# Fitting a minibinder to the sheet of a dehydrogenase

An exposed β-sheet poses a chemical problem. Small nonpolar side chains offer a binder little to grip, while nearby charged groups and backbone edges need polar partners if they are to give up their water. The site considered here, on a 3-hydroxyacyl-CoA dehydrogenase from Microbacteriaceae, combines such strands with a neighboring helix.

Target sequence: MPRPVGADGSAPGPPPLPDPAETAQALALCVAEILTGARDVDSIARWITDDVQRHLHQRAAAAARARSASPHRNRRPSIRVGSVVVSRPRDGVAEASVVVHTRSHARAVAIRLEERAGRWRATAIGML

Starting minibinder, 94 residues: QSAGLTSPLEVMVIAALDDEAEQGPFGIKPERVLANVFQKMSKKDQAYLKKVLAAVGVDPKKVTAENIYDTLQSLSKKDKRKFAALMYKRIEAN

Computed backbone of the complex, before any changes:
Amino acid sequence: MPRPVGADGSAPGPPPLPDPAETAQALALCVAEILTGARDVDSIARWITDDVQRHLHQRAAAAARARSASPHRNRRPSIRVGSVVVSRPRDGVAEASVVVHTRSHARAVAIRLEERAGRWRATAIGML
Amino acid sequence: QSAGLTSPLEVMVIAALDDEAEQGPFGIKPERVLANVFQKMSKKDQAYLKKVLAAVGVDPKKVTAENIYDTLQSLSKKDKRKFAALMYKRIEAN
């Protein structure tokens, strides 16, 4: 399980929510890894809703079928986060776009984060 | 900001170059996503985006936050490449 970005263990009171940009970057990287086959969808289950998890399983299966049809199917790309844009339409909600780079491609991952019990949880994830 | 990588221009370029239609399956509507990105752009970056769109045949006066996604998706592959090249010039200059 990847650790949330910006976890704070130093303050005596309950920590504030992490910067949603940090959470969005971490999740987008994990999604990119999932789509390449390097990461299991279930590894981020605590950070996403059941509906998002089902969606990512479907996307991972489709990506695996596409890799099986390619002569380069077993190459492991390095994955890098690029630009992040975050909008806060209201308290407890963040909508982020994260550019993720592989060797030959870049994709934009859109993520809706909602606060639940003091933590960000992704309620929507999609590729642009 | 500590990251010099928060560029709404890059998001616009990447969204334009994606040749797979995205079907935002869990309430992700790419039209809304790019409208939000457009609104986060500085006025100078919005003006630059419109200038580049004009160079690829789009009437810049018709460009809005609400239609930017559809506008980018309507570009031919050739025009998407020209759009991207011009946008990267500004991204790299900033």
């Amino acid at each position: 399980m990847p650790r949330p970005v910006g976890a704070d263990g130093s303050a005596p009171g309950p920590p504030p929510l992490p910067d949603p940009a940090e959470t969005a970057q971490a999740l987008a990287l994990c999604v990119a890894e999932i789509l390449t086959g390097a990461r299991d969808v279930d590894s981020i289950a605590r950070w996403i809703t059941d509906d998002v998890q089902r969606h990512l399983h479907q996307r991972a299966a489709a990506a695996a079928r596409a890799r099986s049809a390619s002569p380069h199917r077993n190459r492991r790309p390095s994955i890098r986060v690029g630009s992040v844009v975050v909008s806060r339409p209201r308290d407890g909600v963040a909508e982020a776009s994260v550019v993720v780079h592989t060797r030959s491609h870049a994709r934009a991952v859109a993520i809706r984060l909602e606060e639940r019990a003091g933590r960000w949880r992704a309620t929507a994830i999609g590729m642009l | 900001q500590s990251a010099g990588l928060t560029s709404p221009l890059e998001v616009m370029v990447i969204a334009a170059l994606d040749d797979e239609a995205e079907q935002g399956p869990f309430g992700i509507k790419p039209e809304r996503v790019l409208a939000n990105v457009f609104q986060k752009m500085s006025k100078k970056d919005q003006a630059y985006l419109k200038k580049v769109l004009a160079a690829v045949g789009v009437d810049p006066k018709k460009v809005t936050a609400e239609n930017i996604y559809d506008t980018l998706q309507s570009l031919s592959k050739k025009d998407k490449r020209k759009f991207a090249a011009l946008m990267y010039k500004r991204i790299e200059a900033n």

All structures and outcomes here are computational predictions, not measurements. Each variant makes one change to the reference, meaning the best binder so far.

## p.Pro30Phe

What happens when phenylalanine replaces proline in the binder's second helix?

Prediction: Predicted affinity is much lower. Pro30 only grazes target Leu128, whereas Phe30 rests against both Gly126 and Leu128. Elsewhere, binder Glu10 loses its contact with target Val99 and its hydrogen bonds to His101 and the Ser83 backbone. The ring may gain its place by shifting the binder.

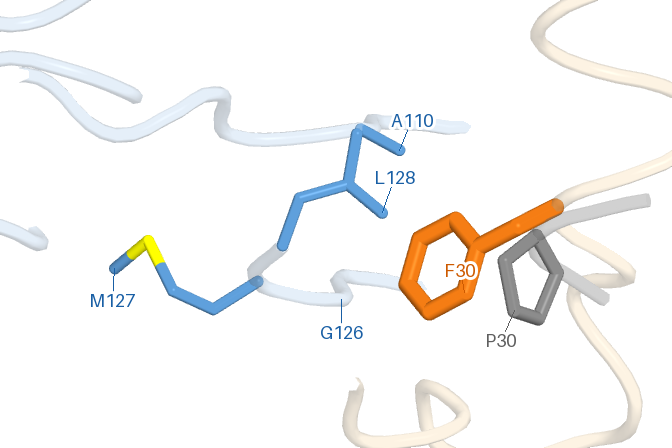
The p.Pro30Phe change, with the old side chain in gray, the new one in orange, and target Ala110, Gly126, Met127 and Leu128 in blue. Dashes in these pictures mark polar contacts in a single prediction; the description keeps to bonds found in a majority of the models.

## p.Gly24Asp

How does aspartate compare with glycine in the binder's strand?

Prediction: This change is predicted to stabilize the complex, and the variant becomes the reference. Neither residue makes a consistent target contact. Binder Pro30 settles against target Leu128, while binder Asp18 loses its salt bridge to target Arg107. These contacts do not explain the gain, though replacing flexible glycine may steady the strand.

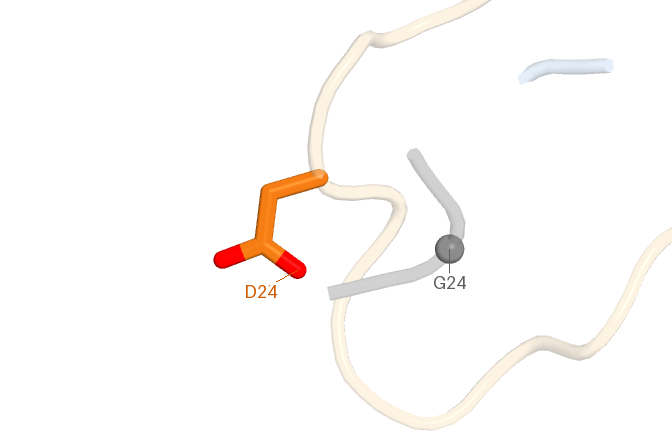
The p.Gly24Asp change, with the old binder overlaid on the new pose and no target residue near enough to draw.

## p.Glu10Leu

Can leucine stand in for glutamate in the binder's first helix?

Prediction: Predicted affinity is far lower. Glu10 lies against target Ser83 and Val99, and hydrogen-bonds to His101 and to both the side chain and backbone of Ser83. Leucine's side chain cannot form those bonds, and the variant cannot be placed reliably on the target. This reference seems to depend on that polar anchor.

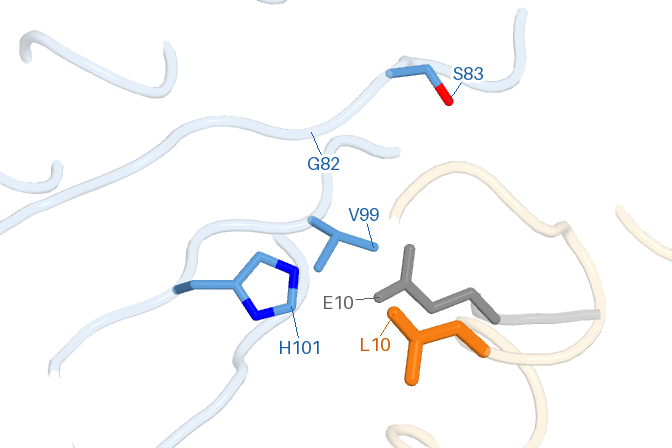
The p.Glu10Leu change beside target Gly82, Ser83, Val99 and His101.

## p.Val11Leu

What does an extra carbon do at position 11 of the binder's first helix?

Prediction: Leucine is predicted to destabilize the complex greatly. Val11 contacts target Ser97, and Leu11 reaches Val85 and Val99 as well. However, binder Glu10 loses its packing against target Ser83 and Val99 and its bond to the Ser83 backbone. The larger side chain may crowd its neighbor.

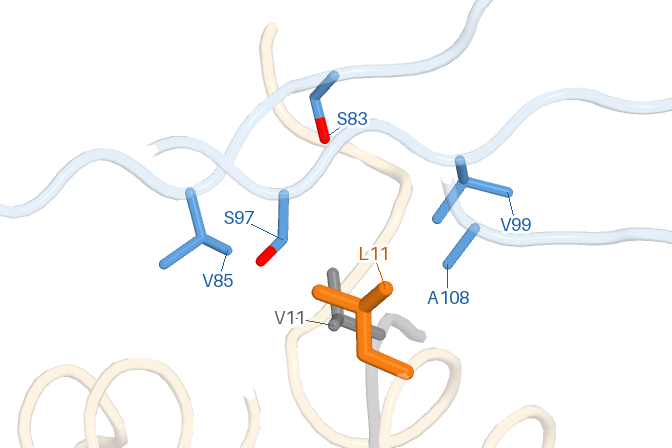
The p.Val11Leu change with target Ser83, Val85, Ser97, Val99 and Ala108.

## p.Asp18Ser

What follows when serine replaces aspartate in the loop after the binder's first helix?

Prediction: Predicted affinity is higher, and Ser18 joins Asp24 in the reference. Asp18 leans on target Leu128, whereas serine hydrogen-bonds to its backbone. Binder Gln23 now meets that leucine too, the binder's Glu22 backbone bonds to target Arg107, and binder Asp24 bonds to target His55. A small, neutral hydrogen-bond donor may let the whole loop sit closer.

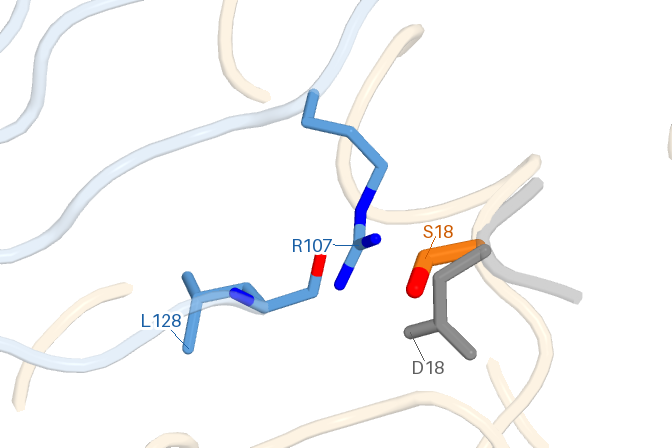
The p.Asp18Ser change next to target Arg107 and Leu128.

## p.Leu5Met

Does swapping leucine for methionine matter at the start of the binder's first helix?

Prediction: Predicted affinity is about the same, so Leu5 stays. Its backbone hydrogen-bonds to that of target Val84, while Met5 only brushes target Gly82, Ser83 and Val84. That bond appears to be dispensable.

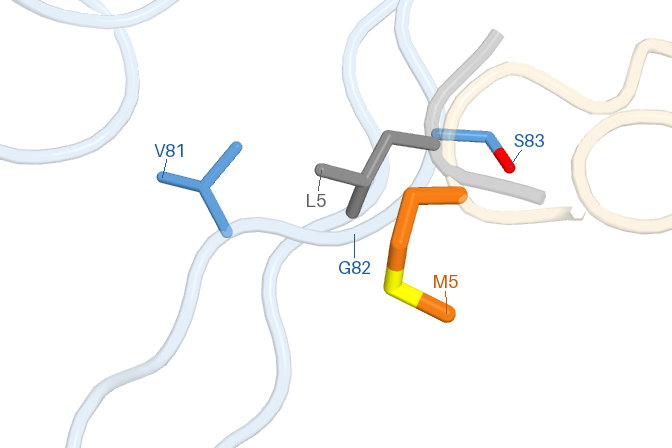
The p.Leu5Met change near target Val81, Gly82 and Ser83.

## p.Lys40Ala

What comes of trimming a lysine in the binder's second helix to alanine?

Prediction: The predicted stability of the complex hardly moves, and the reference keeps lysine. Lys40 lies along target Val85 and Ser87 and hydrogen-bonds to the Val86 backbone, whereas alanine scarcely reaches Val85. Binder Leu5 gains a backbone bond to target Ser83, so the lysine's contacts may be either minor or compensated.

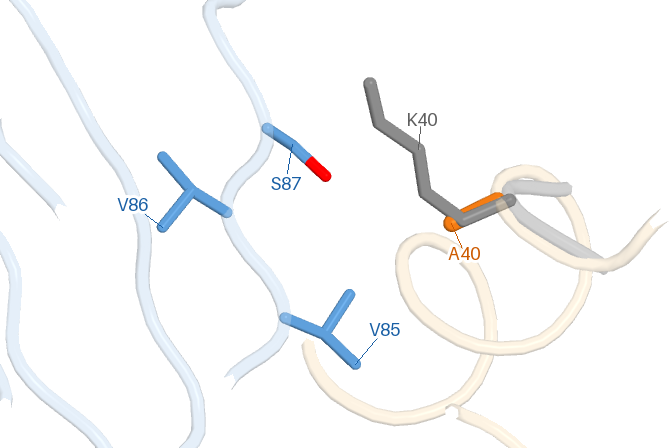
The p.Lys40Ala change alongside target Val85, Val86 and Ser87.

## p.Leu34Ala

How does the binder respond to alanine in place of leucine in the same helix?

Prediction: Predicted affinity is essentially unchanged, and Leu34 is retained. It makes only glancing contact with target Leu128, so alanine has little to lose directly. Binder Phe26 gains contacts with target Ala124 and Ile125, perhaps offsetting those lost by binder Glu10 and Val11.

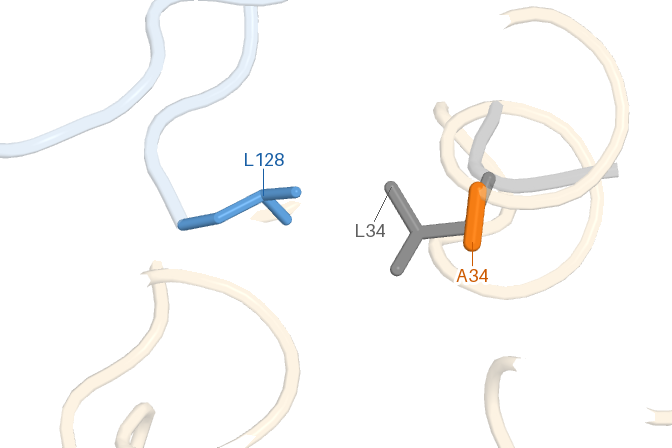
The p.Leu34Ala change with target Leu128.

## p.Gly4Tyr

What does tyrosine do in place of glycine in the binder's N-terminal loop?

Prediction: It is predicted to leave the complex about as stable, and is not carried forward. Gly4 makes a backbone hydrogen bond to target Ser83. Tyrosine instead bonds to target Asp19 and rests on Ala21 and Val84, while binder Val37 loses touch with target Val85. The exchange looks roughly even.

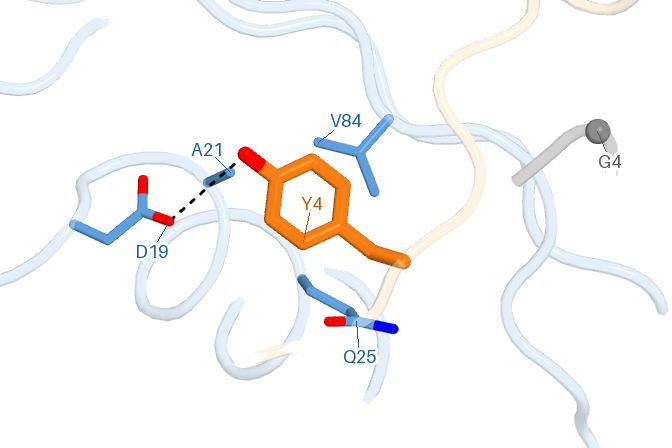
The p.Gly4Tyr change, with the old binder overlaid on the new pose, near target Asp19, Ala21, Gln25 and Val84.

## p.Ile28Phe

How does an aromatic ring fare in the loop after the binder's strand?

Prediction: Phenylalanine is predicted to destabilize the complex. Ile28 sits on target Ala110 and Ala124, and the ring trades Ala124 for Gly126. Binder Glu22 gains a salt bridge to target Arg59, but the contacts that binder residues 22 to 24 acquired alongside Ser18 disappear. The ring's shape may unseat this stretch.

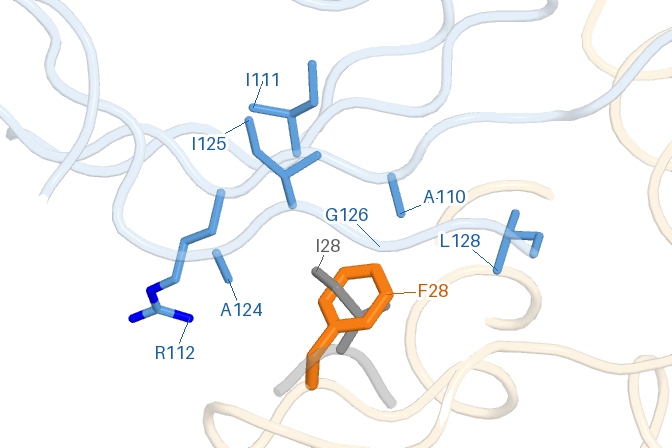
The p.Ile28Phe change among target residues including Ala110, Arg112, Ala124 and Gly126.

## p.Ile28Ala

And what about alanine at the same position?

Prediction: Predicted affinity is much lower, so Ile28 remains. Alanine reaches target Ala110 but not Ala124. Binder Asp24 loses a salt bridge to target Arg59, binder Glu22 loses its backbone bond to target Arg107, and binder Arg32 approaches the similarly charged target Arg112. Together, the two variants suggest that this patch suits a medium-sized, branched side chain.

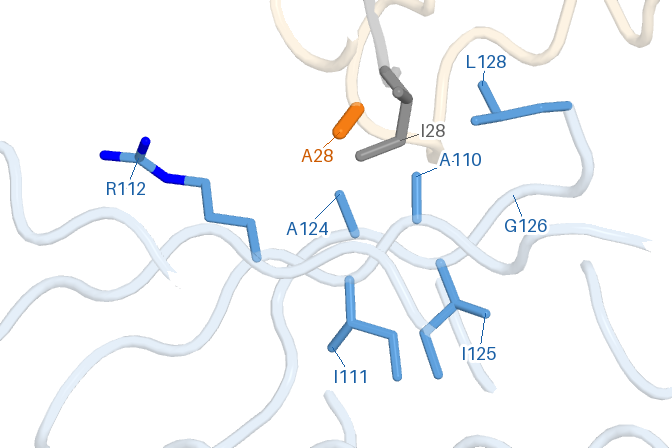
The p.Ile28Ala change among target residues including Ala110, Arg112, Ala124 and Ile125.

## p.Gln23Gly

What is the effect of removing a loop side chain just before the binder's strand?

Prediction: There is little difference in predicted affinity, and the reference stands. Gln23 rests against target Leu128, while glycine only skims Arg107, Met127 and Leu128. The glutamine's packing seems to contribute little by itself.

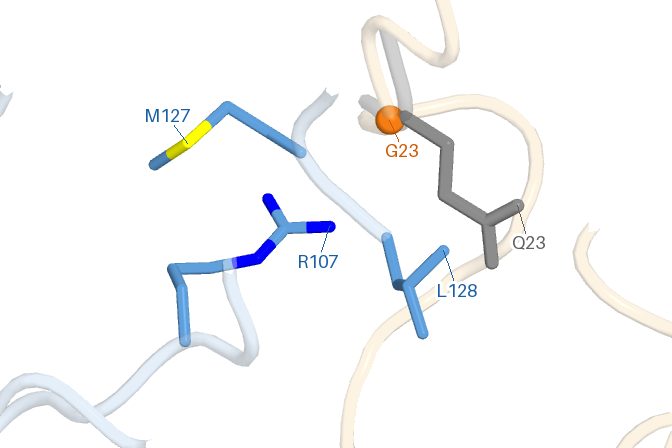
The p.Gln23Gly change beside target Arg107, Met127 and Leu128.

## p.Pro25Phe

What happens when phenylalanine replaces proline within the binder's strand?

Prediction: The change is predicted to stabilize the complex, and this variant becomes the reference. Pro25 makes only marginal contact with target residues 125 to 127, whereas Phe25 lies across Gly126, Met127 and Leu128. Binder Phe26 now pairs backbone to backbone with target Ile125, the binder's Gly27 backbone bonds to target Arg112, and binder Ala15 meets target Leu128.

Target Gly126 has no side chain, which plausibly leaves room for a ring, and removing proline may also help the strands pair. The gain comes even though binder Ser7 and Glu10 lose contacts with target Ser83.

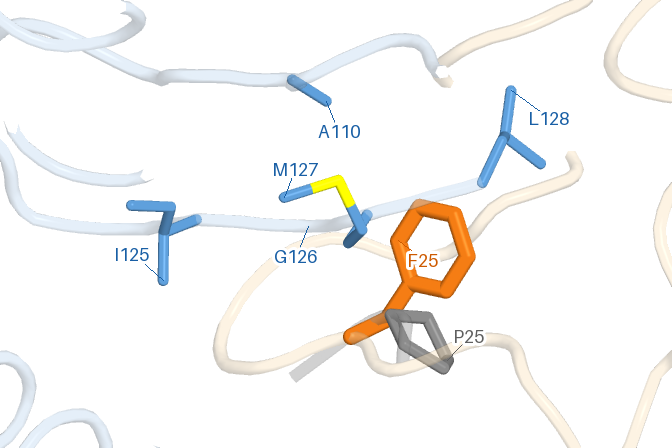
The p.Pro25Phe change with target Ala110, Ile125, Gly126, Met127 and Leu128.

## p.Ile14Leu

Does side-chain branching matter at position 14 of the binder's first helix?

Prediction: Predicted affinity is similar, and Ile14 is kept. Both isomers cover target Val99, Ala106, Arg107 and Ala108, suggesting that this largely nonpolar patch accepts either shape.

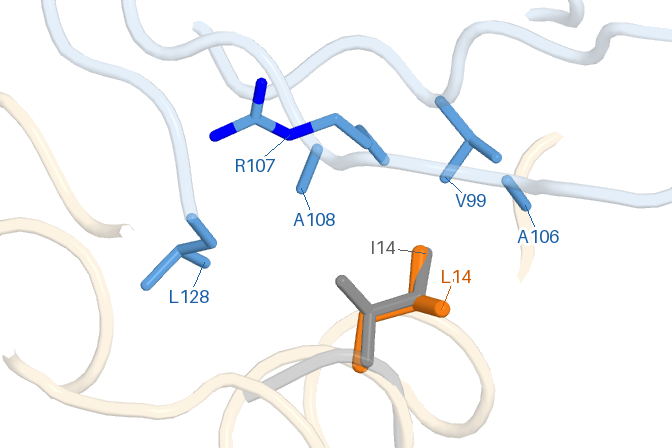
The p.Ile14Leu change facing target Val99, Ala106, Arg107, Ala108 and Leu128.

## p.Glu10Leu with Phe25 present

How does leucine at binder position 10 fare in the current reference?

Prediction: This time predicted affinity is about level, and Glu10 stays. The glutamate now only grazes target Val99, His101 and Ala106, so leucine, which rests on Val99, has no hydrogen-bond network to break. The binder may now lean more on its strand, although both Ser18 and Phe25 have arrived since the earlier comparison.

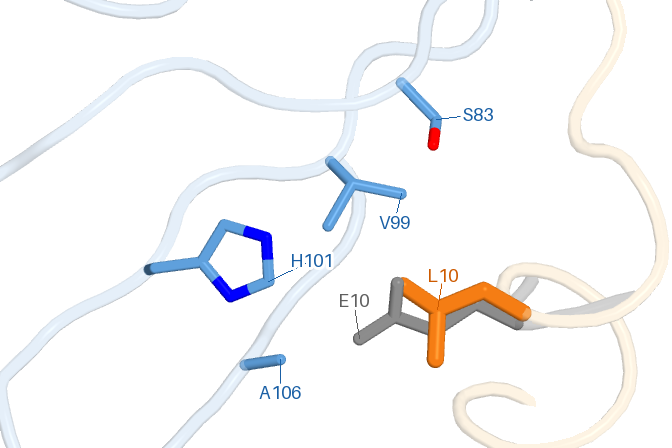
The p.Glu10Leu change near target Ser83, Val99, His101 and Ala106.

## p.Glu22Gln

What does neutralizing a glutamate do in the loop before the binder's strand?

Prediction: The complex is predicted to be about equally stable, leaving the reference as it is. Both residues hydrogen-bond to target Arg107 through their own backbone, which probably makes the side-chain charge unimportant.

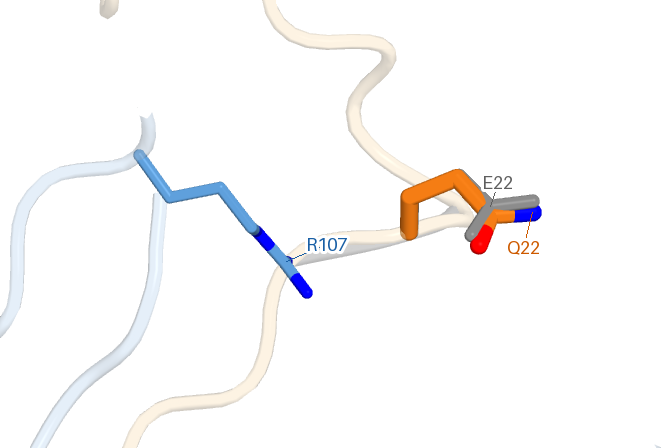
The p.Glu22Gln change next to target Arg107.

## p.Asp24Lys

What follows from reversing the charge at position 24 of the binder's strand?

Prediction: Predicted affinity barely shifts, and Asp24 is retained. Lysine gives up aspartate's hydrogen bond to target His55 and brings a positive charge near Arg59. Yet both residues lie against target Arg59 and pair with the Met127 backbone. This fits the idea that the earlier gain over glycine owes more to backbone behavior than to charge.

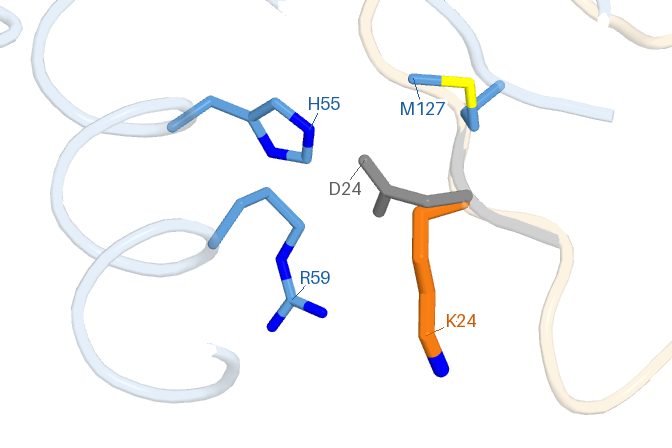
The p.Asp24Lys change with target His55, Arg59 and Met127.

## What this target wants from a binder

The best design overall combines p.Gly24Asp, p.Asp18Ser and p.Pro25Phe, and its predicted affinity is far higher than that of the starting binder.

Final sequence: QSAGLTSPLEVMVIAALSDEAEQDFFGIKPERVLANVFQKMSKKDQAYLKKVLAAVGVDPKKVTAENIYDTLQSLSKKDKRKFAALMYKRIEAN

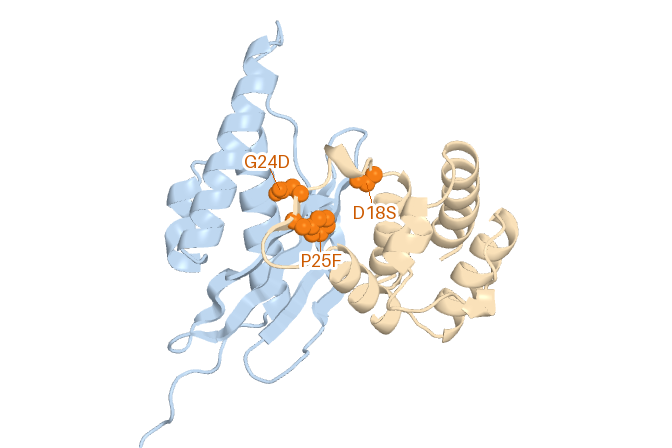
The final complex, with the target in pale blue, the binder in pale orange and side chains that differ from the start as orange spheres.

The predictions favor a binder strand that pairs with the backbone of target Ile125 and Met127. Along that strand, they prefer aspartate to glycine at position 24, with lysine serving about as well as aspartate, and phenylalanine to proline at 25. Binder Phe26, which is never varied, rests against Asp51, Val52 and His55 of the target's helix. In the binder's flanking loops, the predictions favor a small, neutral serine at 18 and a medium-sized aliphatic side chain at 28.

The binder's helices cover the face of the sheet. Isoleucine or leucine at binder position 14 suits the patch around target Val99 and Ala108. Binder Arg32 and Asn36 provide polar partners for target Glu95, and binder Val33 covers target Ala110, though no variant tests these three.

The changes to avoid, according to the predictions, are alanine or phenylalanine at binder position 28 and, at least in the backgrounds tried, extra bulk at 11 or 30. Glutamate is favored at position 10 while it hydrogen-bonds to target Ser83 and His101, but leucine is tolerated once those bonds are gone, so each side chain is best judged in the pose of the design that carries it.